User: The target is a Gcp-like domain-containing protein from Candidatus Magasanikbacteria.

Target sequence: MYIAIDTGENERIVFRFFSGKDWQRFEYPYQNEDALLVGLNELLKQHQAKLADITGLAVRVGKGRFTATRVAITMANTLAFALRIPVISYTESSPANLEKRLSETPSGQYAQAEYSAPASIGKK

Starting minibinder sequence: MYPYELDKRETEDKIRLSILYEIEDENGNTKYFLAVVERNKKTGDVELIGLRSVKKEDAEKLLKKQ

Predicted complex (target, then binder):
């Protein structure tokens, strides 16, 4: 399944997940950064899934608090590394087309906060 | 958001990886987060054991141990 993480609102984390048909929405209260890990685990539990069942991750950037977004990126990149799955960033409020982007993204690339180095510098 | 691989421990059944992330907040202050993940080599199961903030002083000590 694919999971998209949206920390664009201060009061809640919006998770979205895709199991082959449609994106479904799951909200979890955001009190602190622990809510990202706890909320993800609750989503997986409610759908009888494990972390290993995740095949791609997306993290919304460019909205909401910098710290919450960066912790979400940290969690997603760590999981992508451990699971050997793709991870991407996106700016849109809707998860439309993320499943296509994820299916086309190789593993080993990682999401970054807002700005990379100038255009002449790639990853690393 | 710069990842530092601090430690990798491998047994017959499991790999445990500790990664320290360096992140800047909206005010330009540096924050550190420690992620610990463990993978079961036999089942492919992954567990995110911890994700927590780390004080700058402690993060610097962890980096110097490398």
């Amino acid at each position: 399944m694919y999971i998209a993480i949206d920390t664009g609102e201060n009061e809640r984390i919006v998770f979205r997940f895709f199991s082959g048909k449609d994106w479904q929405r799951f909200e979890y209260p955001y009190q602190n950064e622990d809510a990202l890990l706890v909320g993800l685990n609750e989503l997986l539990k409610q759908h009888q899934a494990k972390l290993a069942d995740i095949t791609g991750l997306a993290v919304r950037v460019g909205k909401g608090r910098f710290t919450a977004t960066r912790v979400a990126i940290t969690m997603a990149n760590t999981l992508a590394f451990a699971l050997r799955i793709p991870v991407i960033s996106y700016t849109e409020s809707s998860p439309a087309n993320l499943e296509k982007r994820l299916s086309e993204t190789p593993s080993g690339q990682y999401a970054q906060a807002e700005y990379s180095a100038p255009a002449s510098i790639g990853k690393k | 958001m710069y990842p530092y691989e601090l430690d990798k421990r491998e047994t017959e059944d499991k790999i445990r990886l500790s990664i320290l992330y360096e992140i800047e907040d909206e005010n330009g202050n540096t924050k550190y987060f420690l992620a610990v993940v463990e993978r079961n080599k036999k089942t492919g199961d992954v567990e995110l054991i911890g994700l927590r903030s780390v004080k700058k002083e402690d993060a610097e000590k962890l980096l110097k141990k490398q």

All structures and binding effects here are model predictions, not experimental findings.

What does the binder substitution Arg39Val do in the third strand?

Reply: The starting design has no reliable placement on the target, so Arg39 has no known contacts. The variant ranks lower. It is also unplaced, leaving the cause unclear.

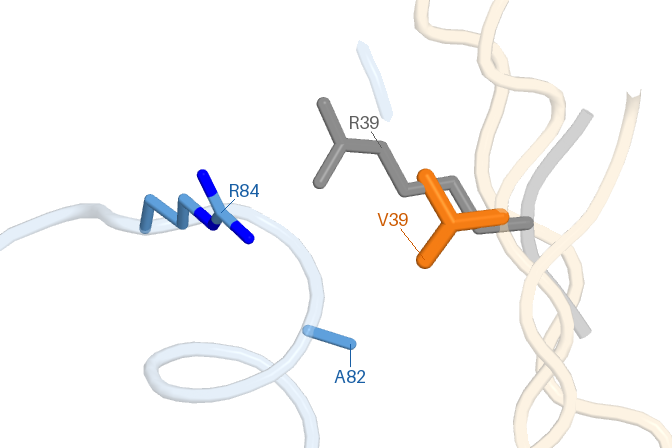
Arg39Val near target Ala82 and Arg84, with the old side chain gray, the new one orange and target residues blue. Throughout, dashed lines are the polar contacts of just the one model drawn; the discussion ignores those that don't recur across predictions.

User: And Glu24Asp, in the second strand?

Reply: Glu24 has no assignable partner either. Computed binding stays about level, and the shorter acid brings no settled pose, so the starting design stays.

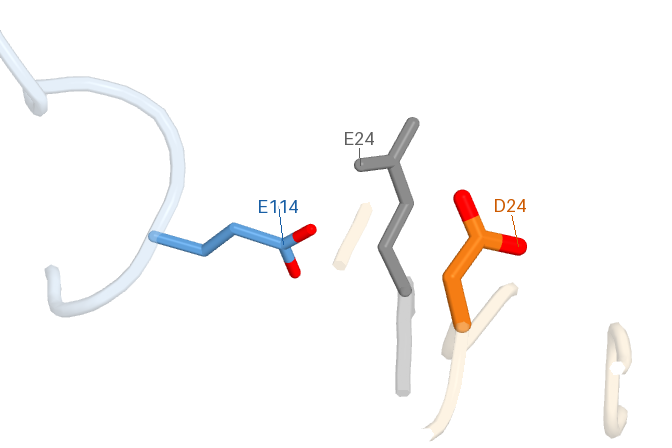
Glu24Asp with target Glu114.

User: What about Asp45Trp, in the fourth strand?

Reply: Again the old contacts are unknown. The result is a predicted loss, with no dependable pose to explain it.

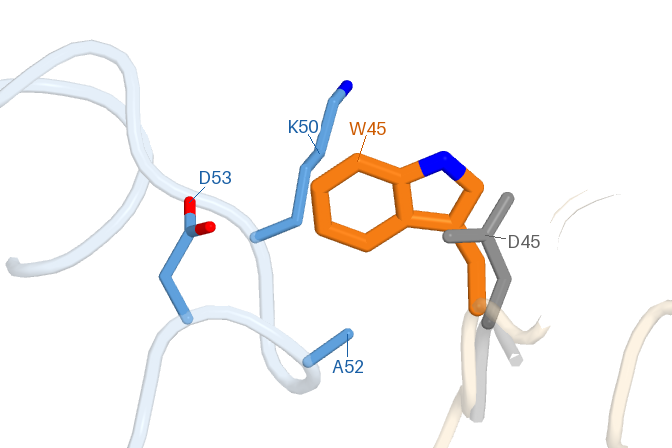
Asp45Trp with target Lys50, Ala52 and Asp53.

User: How does Ala35Gly fare in the third strand?

Reply: Ala35 likewise has no defined contacts. Computed binding goes up sharply, and this becomes the working design. The binder now has a definite pose, with Gly35 grazing target Thr74 and Thr78. Removing the methyl group probably lets the sheet lie close against that helix.

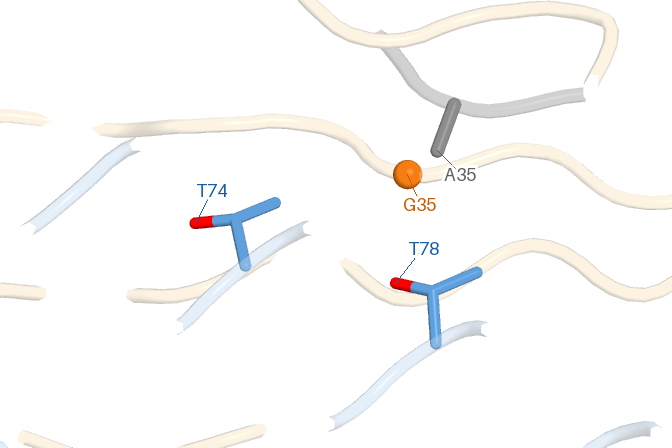
Ala35Gly with target Thr74 and Thr78.

User: What happens with Glu5Asp, in the first strand?

Reply: Glu5 rests against target Phe81 and hydrogen-bonds to target Tyr110. The modelled interface deteriorates badly. Asp5 only brushes Tyr110, and binder Phe33 loses target Phe66. The charge is unchanged, so the shorter reach is the likely problem.

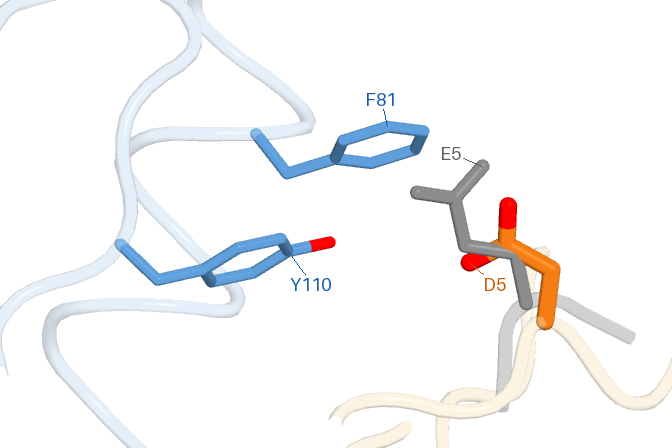
Glu5Asp with target Phe81 and Tyr110.

User: And Leu48Val, in the fourth strand?

Reply: Leu48 nestles against target Leu37, Met75 and Leu79. The predicted loss is large, and the binder has no clear placement. Valine may be too short to fill this hydrophobic patch.

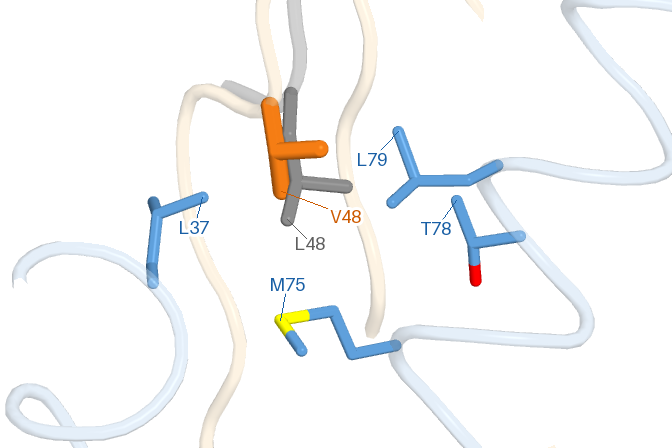
Leu48Val with target Leu37, Met75, Thr78 and Leu79.

User: What if Pro3Tyr, in the first strand, comes with Gly35Ala?

Reply: Pro3 lies against target Tyr110, and Gly35 skims target Thr74 and Thr78. The pair ranks far lower. The pose shifts, with Tyr3 on target Ala119 and Ile121 and Ala35 on Thr78. Despite some new contacts, binder Glu5 and Ile19 lose target Phe81, and Glu5 loses its hydrogen bond. Either substitution could be displacing the sheet.

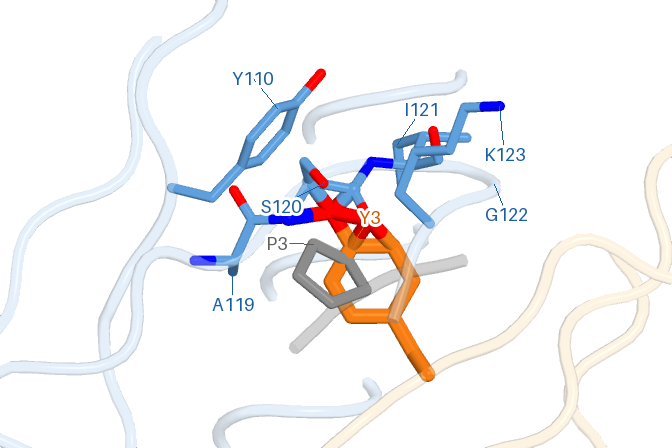
Pro3Tyr with target Tyr110 and the stretch from Ala119 to Lys123.

User: And Pro3Tyr alone?

Reply: Replacing only the proline against target Tyr110 makes computed binding go down, though less steeply. Tyr3 touches Tyr110 and target Ile121, but binder Glu5 loses its hydrogen bond and binder Tyr21 leaves Tyr110. The ring may crowd its neighbours. The comparison also suggests that Ala35 adds harm of its own.

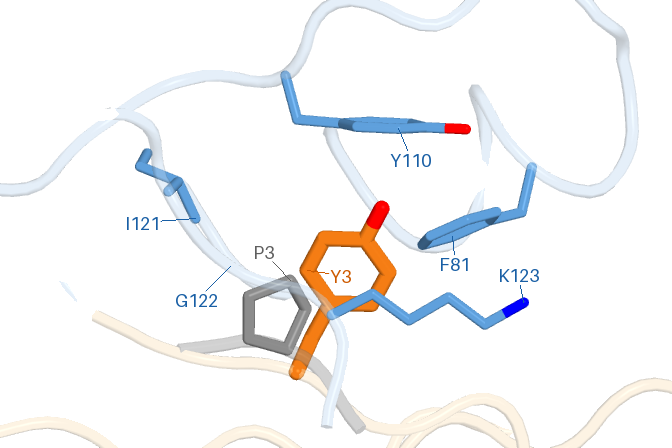
Pro3Tyr with target Phe81, Tyr110 and Ile121.

User: What about Glu26Ala with Val37Arg?

Reply: Binder Glu26, in a loop, just reaches target Phe66, while third-strand Val37 packs against target Thr78 and Ala82. A heavy predicted loss follows, with no trustworthy pose. A long, charged arginine plausibly fits this snug site poorly, but its effect is not isolated.

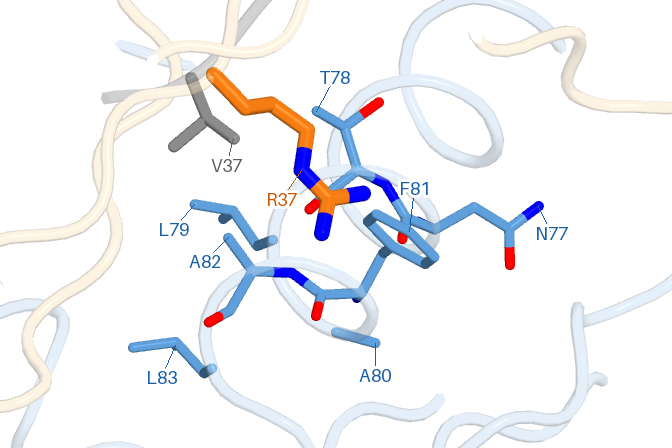
Val37Arg, laid onto the earlier design's pose, with target Thr78, Phe81 and Ala82.

User: How do Arg39Ile and Leu48Ile do together?

Reply: Arg39 sits near the like charge of target Arg84, and Leu48 covers target Leu37, Met75 and Leu79. The modelled interface deteriorates severely, and the pose becomes uncertain. Isoleucine branches near the backbone, as valine does, and may suit position 48 poorly, though Ile39 could contribute.

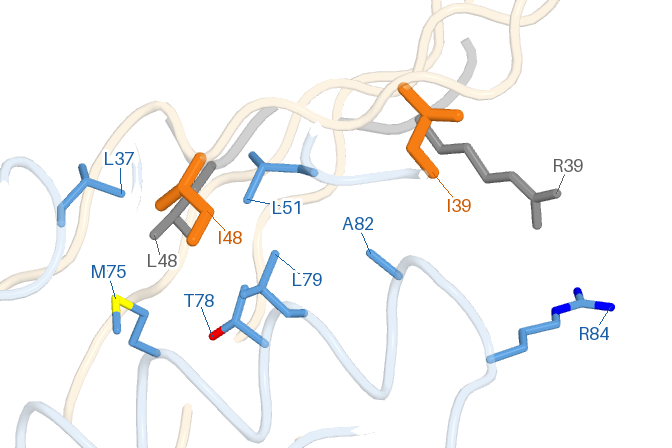
Leu48Ile and Arg39Ile with target Leu37, Met75, Leu79 and Arg84.

User: And Met1Ala with Pro3Phe?

Reply: Met1, at the binder's tip, lightly touches target Ile73, Asn77 and Tyr110 through Ala113, while Pro3 leans on Tyr110. Computed binding goes down a long way, with no firm placement. Phenylalanine may crowd the site as tyrosine seems to, but losing methionine could matter too.

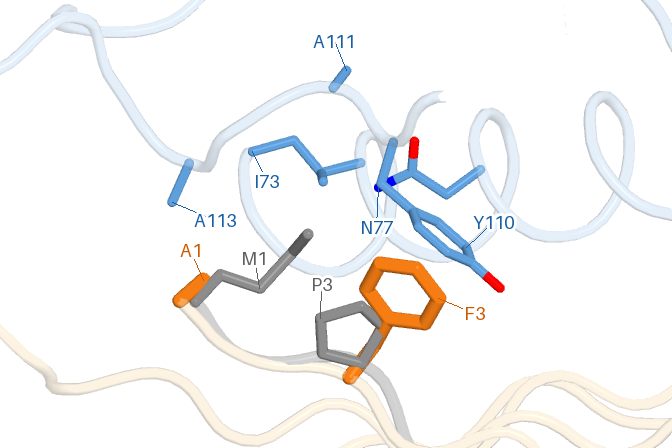
Pro3Phe and Met1Ala, laid onto the earlier design's pose, with target Ile73, Asn77 and Tyr110.

User: What does Val37Lys with Arg39Glu do?

Reply: Binder Val37 contacts target Thr78 and Ala82, and Arg39 neighbours target Arg84. This variant ranks much lower and has no reliable pose. Glutamate could in principle attract Arg84, so a buried charge at position 37 is a suspect, though an unproven one.

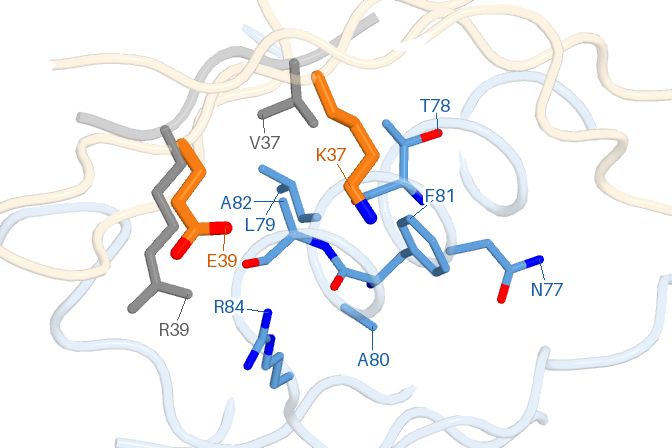
Val37Lys and Arg39Glu, laid onto the earlier design's pose, with target Thr78, Ala82 and Arg84.

User: And Arg39Tyr by itself?

Reply: This replaces the positive charge beside target Arg84. The predicted loss is large, and no clear pose remains. Removing the repulsion is apparently not enough, and the contacts do not reveal why tyrosine costs so much.

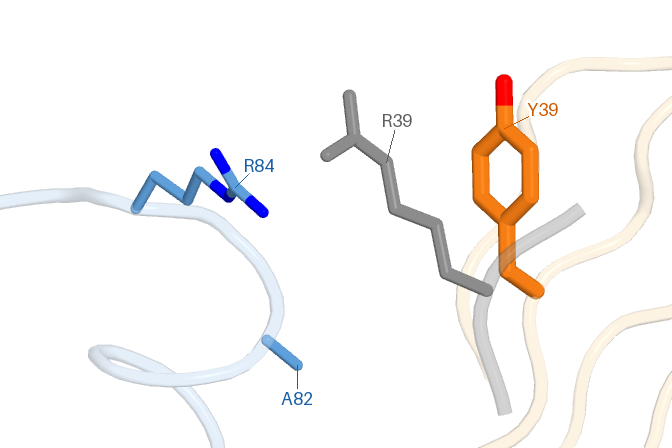
Arg39Tyr with target Ala82 and Arg84.

User: What about Glu5Arg with Lys31Ala?

Reply: Glu5 touches target Phe81 and hydrogen-bonds to target Tyr110, while third-strand Lys31 lies on target Phe66. Computed binding hardly moves, so the working design stays. Arg5 keeps Phe81 without the hydrogen bond, Ala31 keeps Phe66, and binder Phe33 gains target Thr67. Reach may matter more than charge at position 5, although the two substitutions could offset each other.

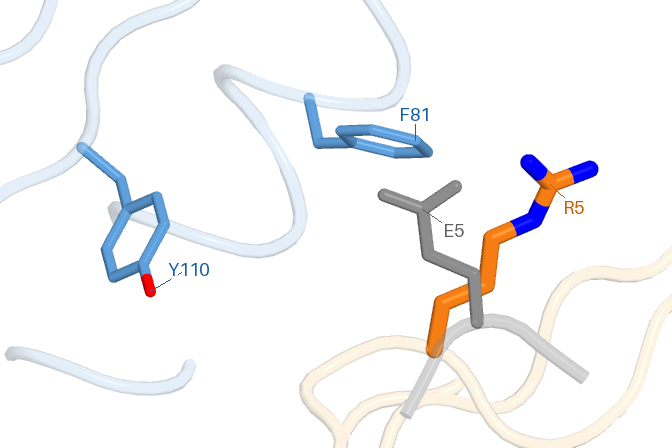
Glu5Arg with target Phe81 and Tyr110.

User: How does Asp25Val with Leu48Trp fare?

Reply: Second-strand Asp25 rests on target Phe66, and Leu48 on target Leu37, Met75 and Leu79. The modelled interface deteriorates greatly, leaving the binder without a settled position. Tryptophan may overfill a patch that suits leucine, but Val25 could share the blame.

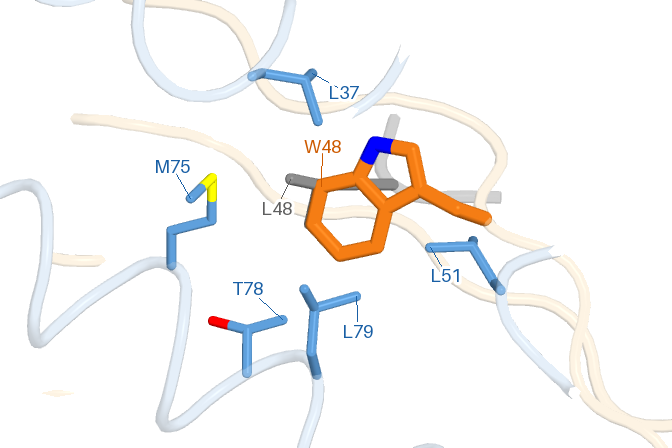
Leu48Trp with target Leu37, Met75 and Leu79.

User: And Glu5Tyr?

Reply: Glu5 spans target Phe81 and Tyr110. The variant ranks lower. Tyr5 keeps both the packing and the hydrogen bond, and binder Ile19 gains target Thr78, but binder Tyr21 loses Tyr110. Reach alone seems insufficient, perhaps because a rigid ring disturbs nearby packing.

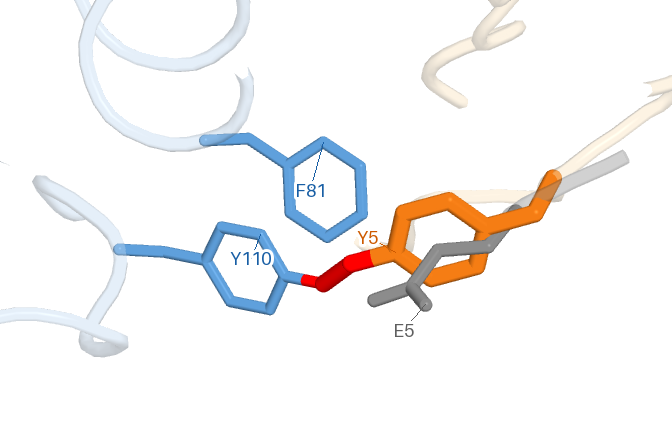
Glu5Tyr with target Phe81 and Tyr110.

User: What happens with Tyr21Arg and Leu51Phe?

Reply: Second-strand Tyr21 packs against target Thr74, Asn77 and Tyr110 and hydrogen-bonds to the side chain and backbone of target Thr78. Binder Leu51, in the fourth strand, meets target Val71, Thr74 and Met75. Computed binding goes down steeply, with no dependable pose. Both sites look closely fitted, so either substitution could be responsible.

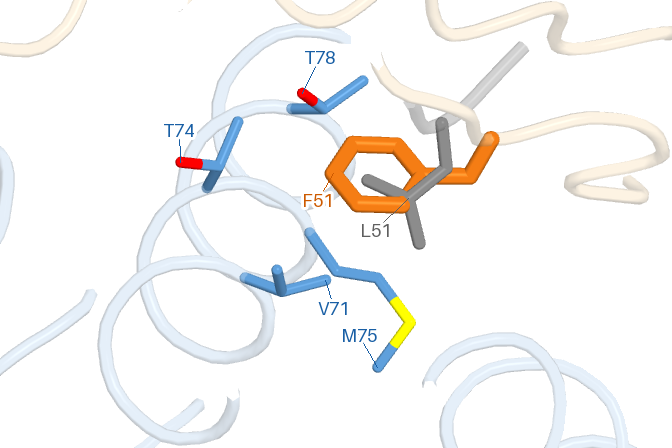
Leu51Phe with target Val71, Thr74, Met75 and Thr78.

User: And Ile23Asp with Arg39Gln?

Reply: Second-strand Ile23 lies against target Phe66 and Arg70, and Arg39 is close to target Arg84. The modelled interface improves greatly, and both substitutions join Gly35 in the working design. Asp23 forms a salt bridge with Arg70, which binder Met1 now also touches, while Gln39 has no steady partner. Adding an attraction and removing a repulsion could both help, but neither substitution is tested alone.

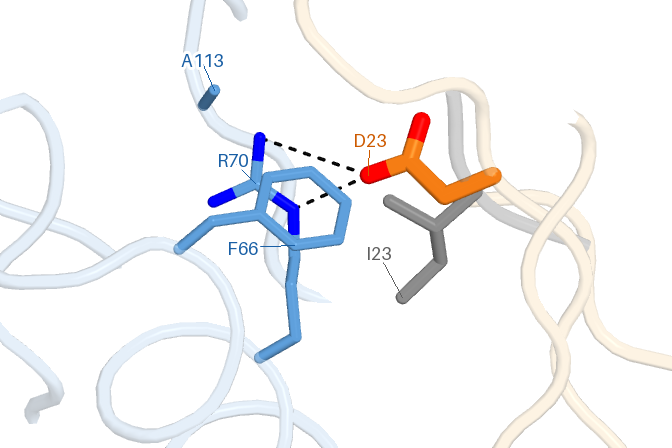
Ile23Asp with target Phe66, Arg70 and Ala113.

User: What about Pro3Met with Ser53Thr?

Reply: Pro3 sits on target Tyr110, and fourth-strand Ser53 hydrogen-bonds to target Glu33 through backbone and side chain. The pair ranks about the same and is not carried forward. Met3 keeps Tyr110, but binder Ile19 and Tyr21 lose it, and Glu5 loses its hydrogen bond. Thr53 only grazes target Glu33 and Thr67, while Ile19 gains target Thr78. The contacts do not explain why these losses cost so little.

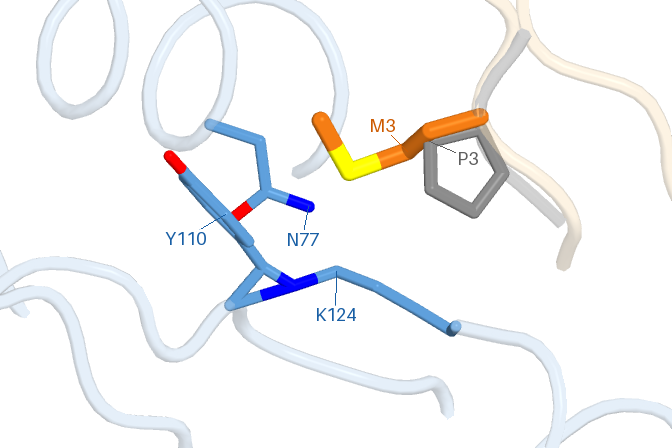
Pro3Met with target Asn77, Tyr110 and Lys124.

User: Which design is best overall?

Reply: The one carrying Ile23Asp, Ala35Gly and Arg39Gln. It ranks far higher than the start, and its predicted interface is confident.

Final sequence: MYPYELDKRETEDKIRLSILYEDEDENGNTKYFLGVVEQNKKTGDVELIGLRSVKKEDAEKLLKKQ

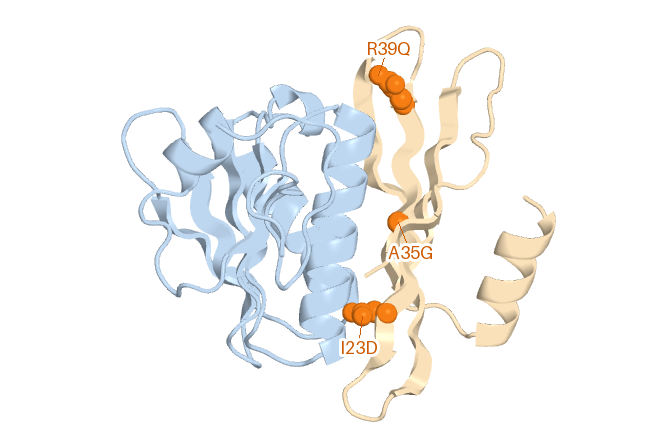
The final complex, with the target pale blue, the binder pale orange and side chains that differ from the start as orange spheres.

User: What does this target want from a binder?

Reply: The predictions favor a sheet lying close against the target's helices, with glycine at binder position 35 opposite target Thr74 and Thr78. Around it, binder Leu48 and Leu51 cover the hydrophobic surface near target Met75, binder Val37 fits against target Thr78 and Ala82, and binder Phe33 covers target Phe66 and Val71. Binder Tyr21 supplies both packing and hydrogen bonds at target Thr78.

At the edges, they favor aspartate at binder position 23 facing target Arg70, together with glutamine at position 39. Binder position 5 seems to need a long, flexible side chain that reaches target Phe81.

They disfavor aromatic rings at binder positions 3, 5 and 39, aspartate at 5 and valine at 48. Positive charges at 37, other replacements for Leu48, and changes to Tyr21 or Leu51 also look risky, though that evidence comes only from paired substitutions.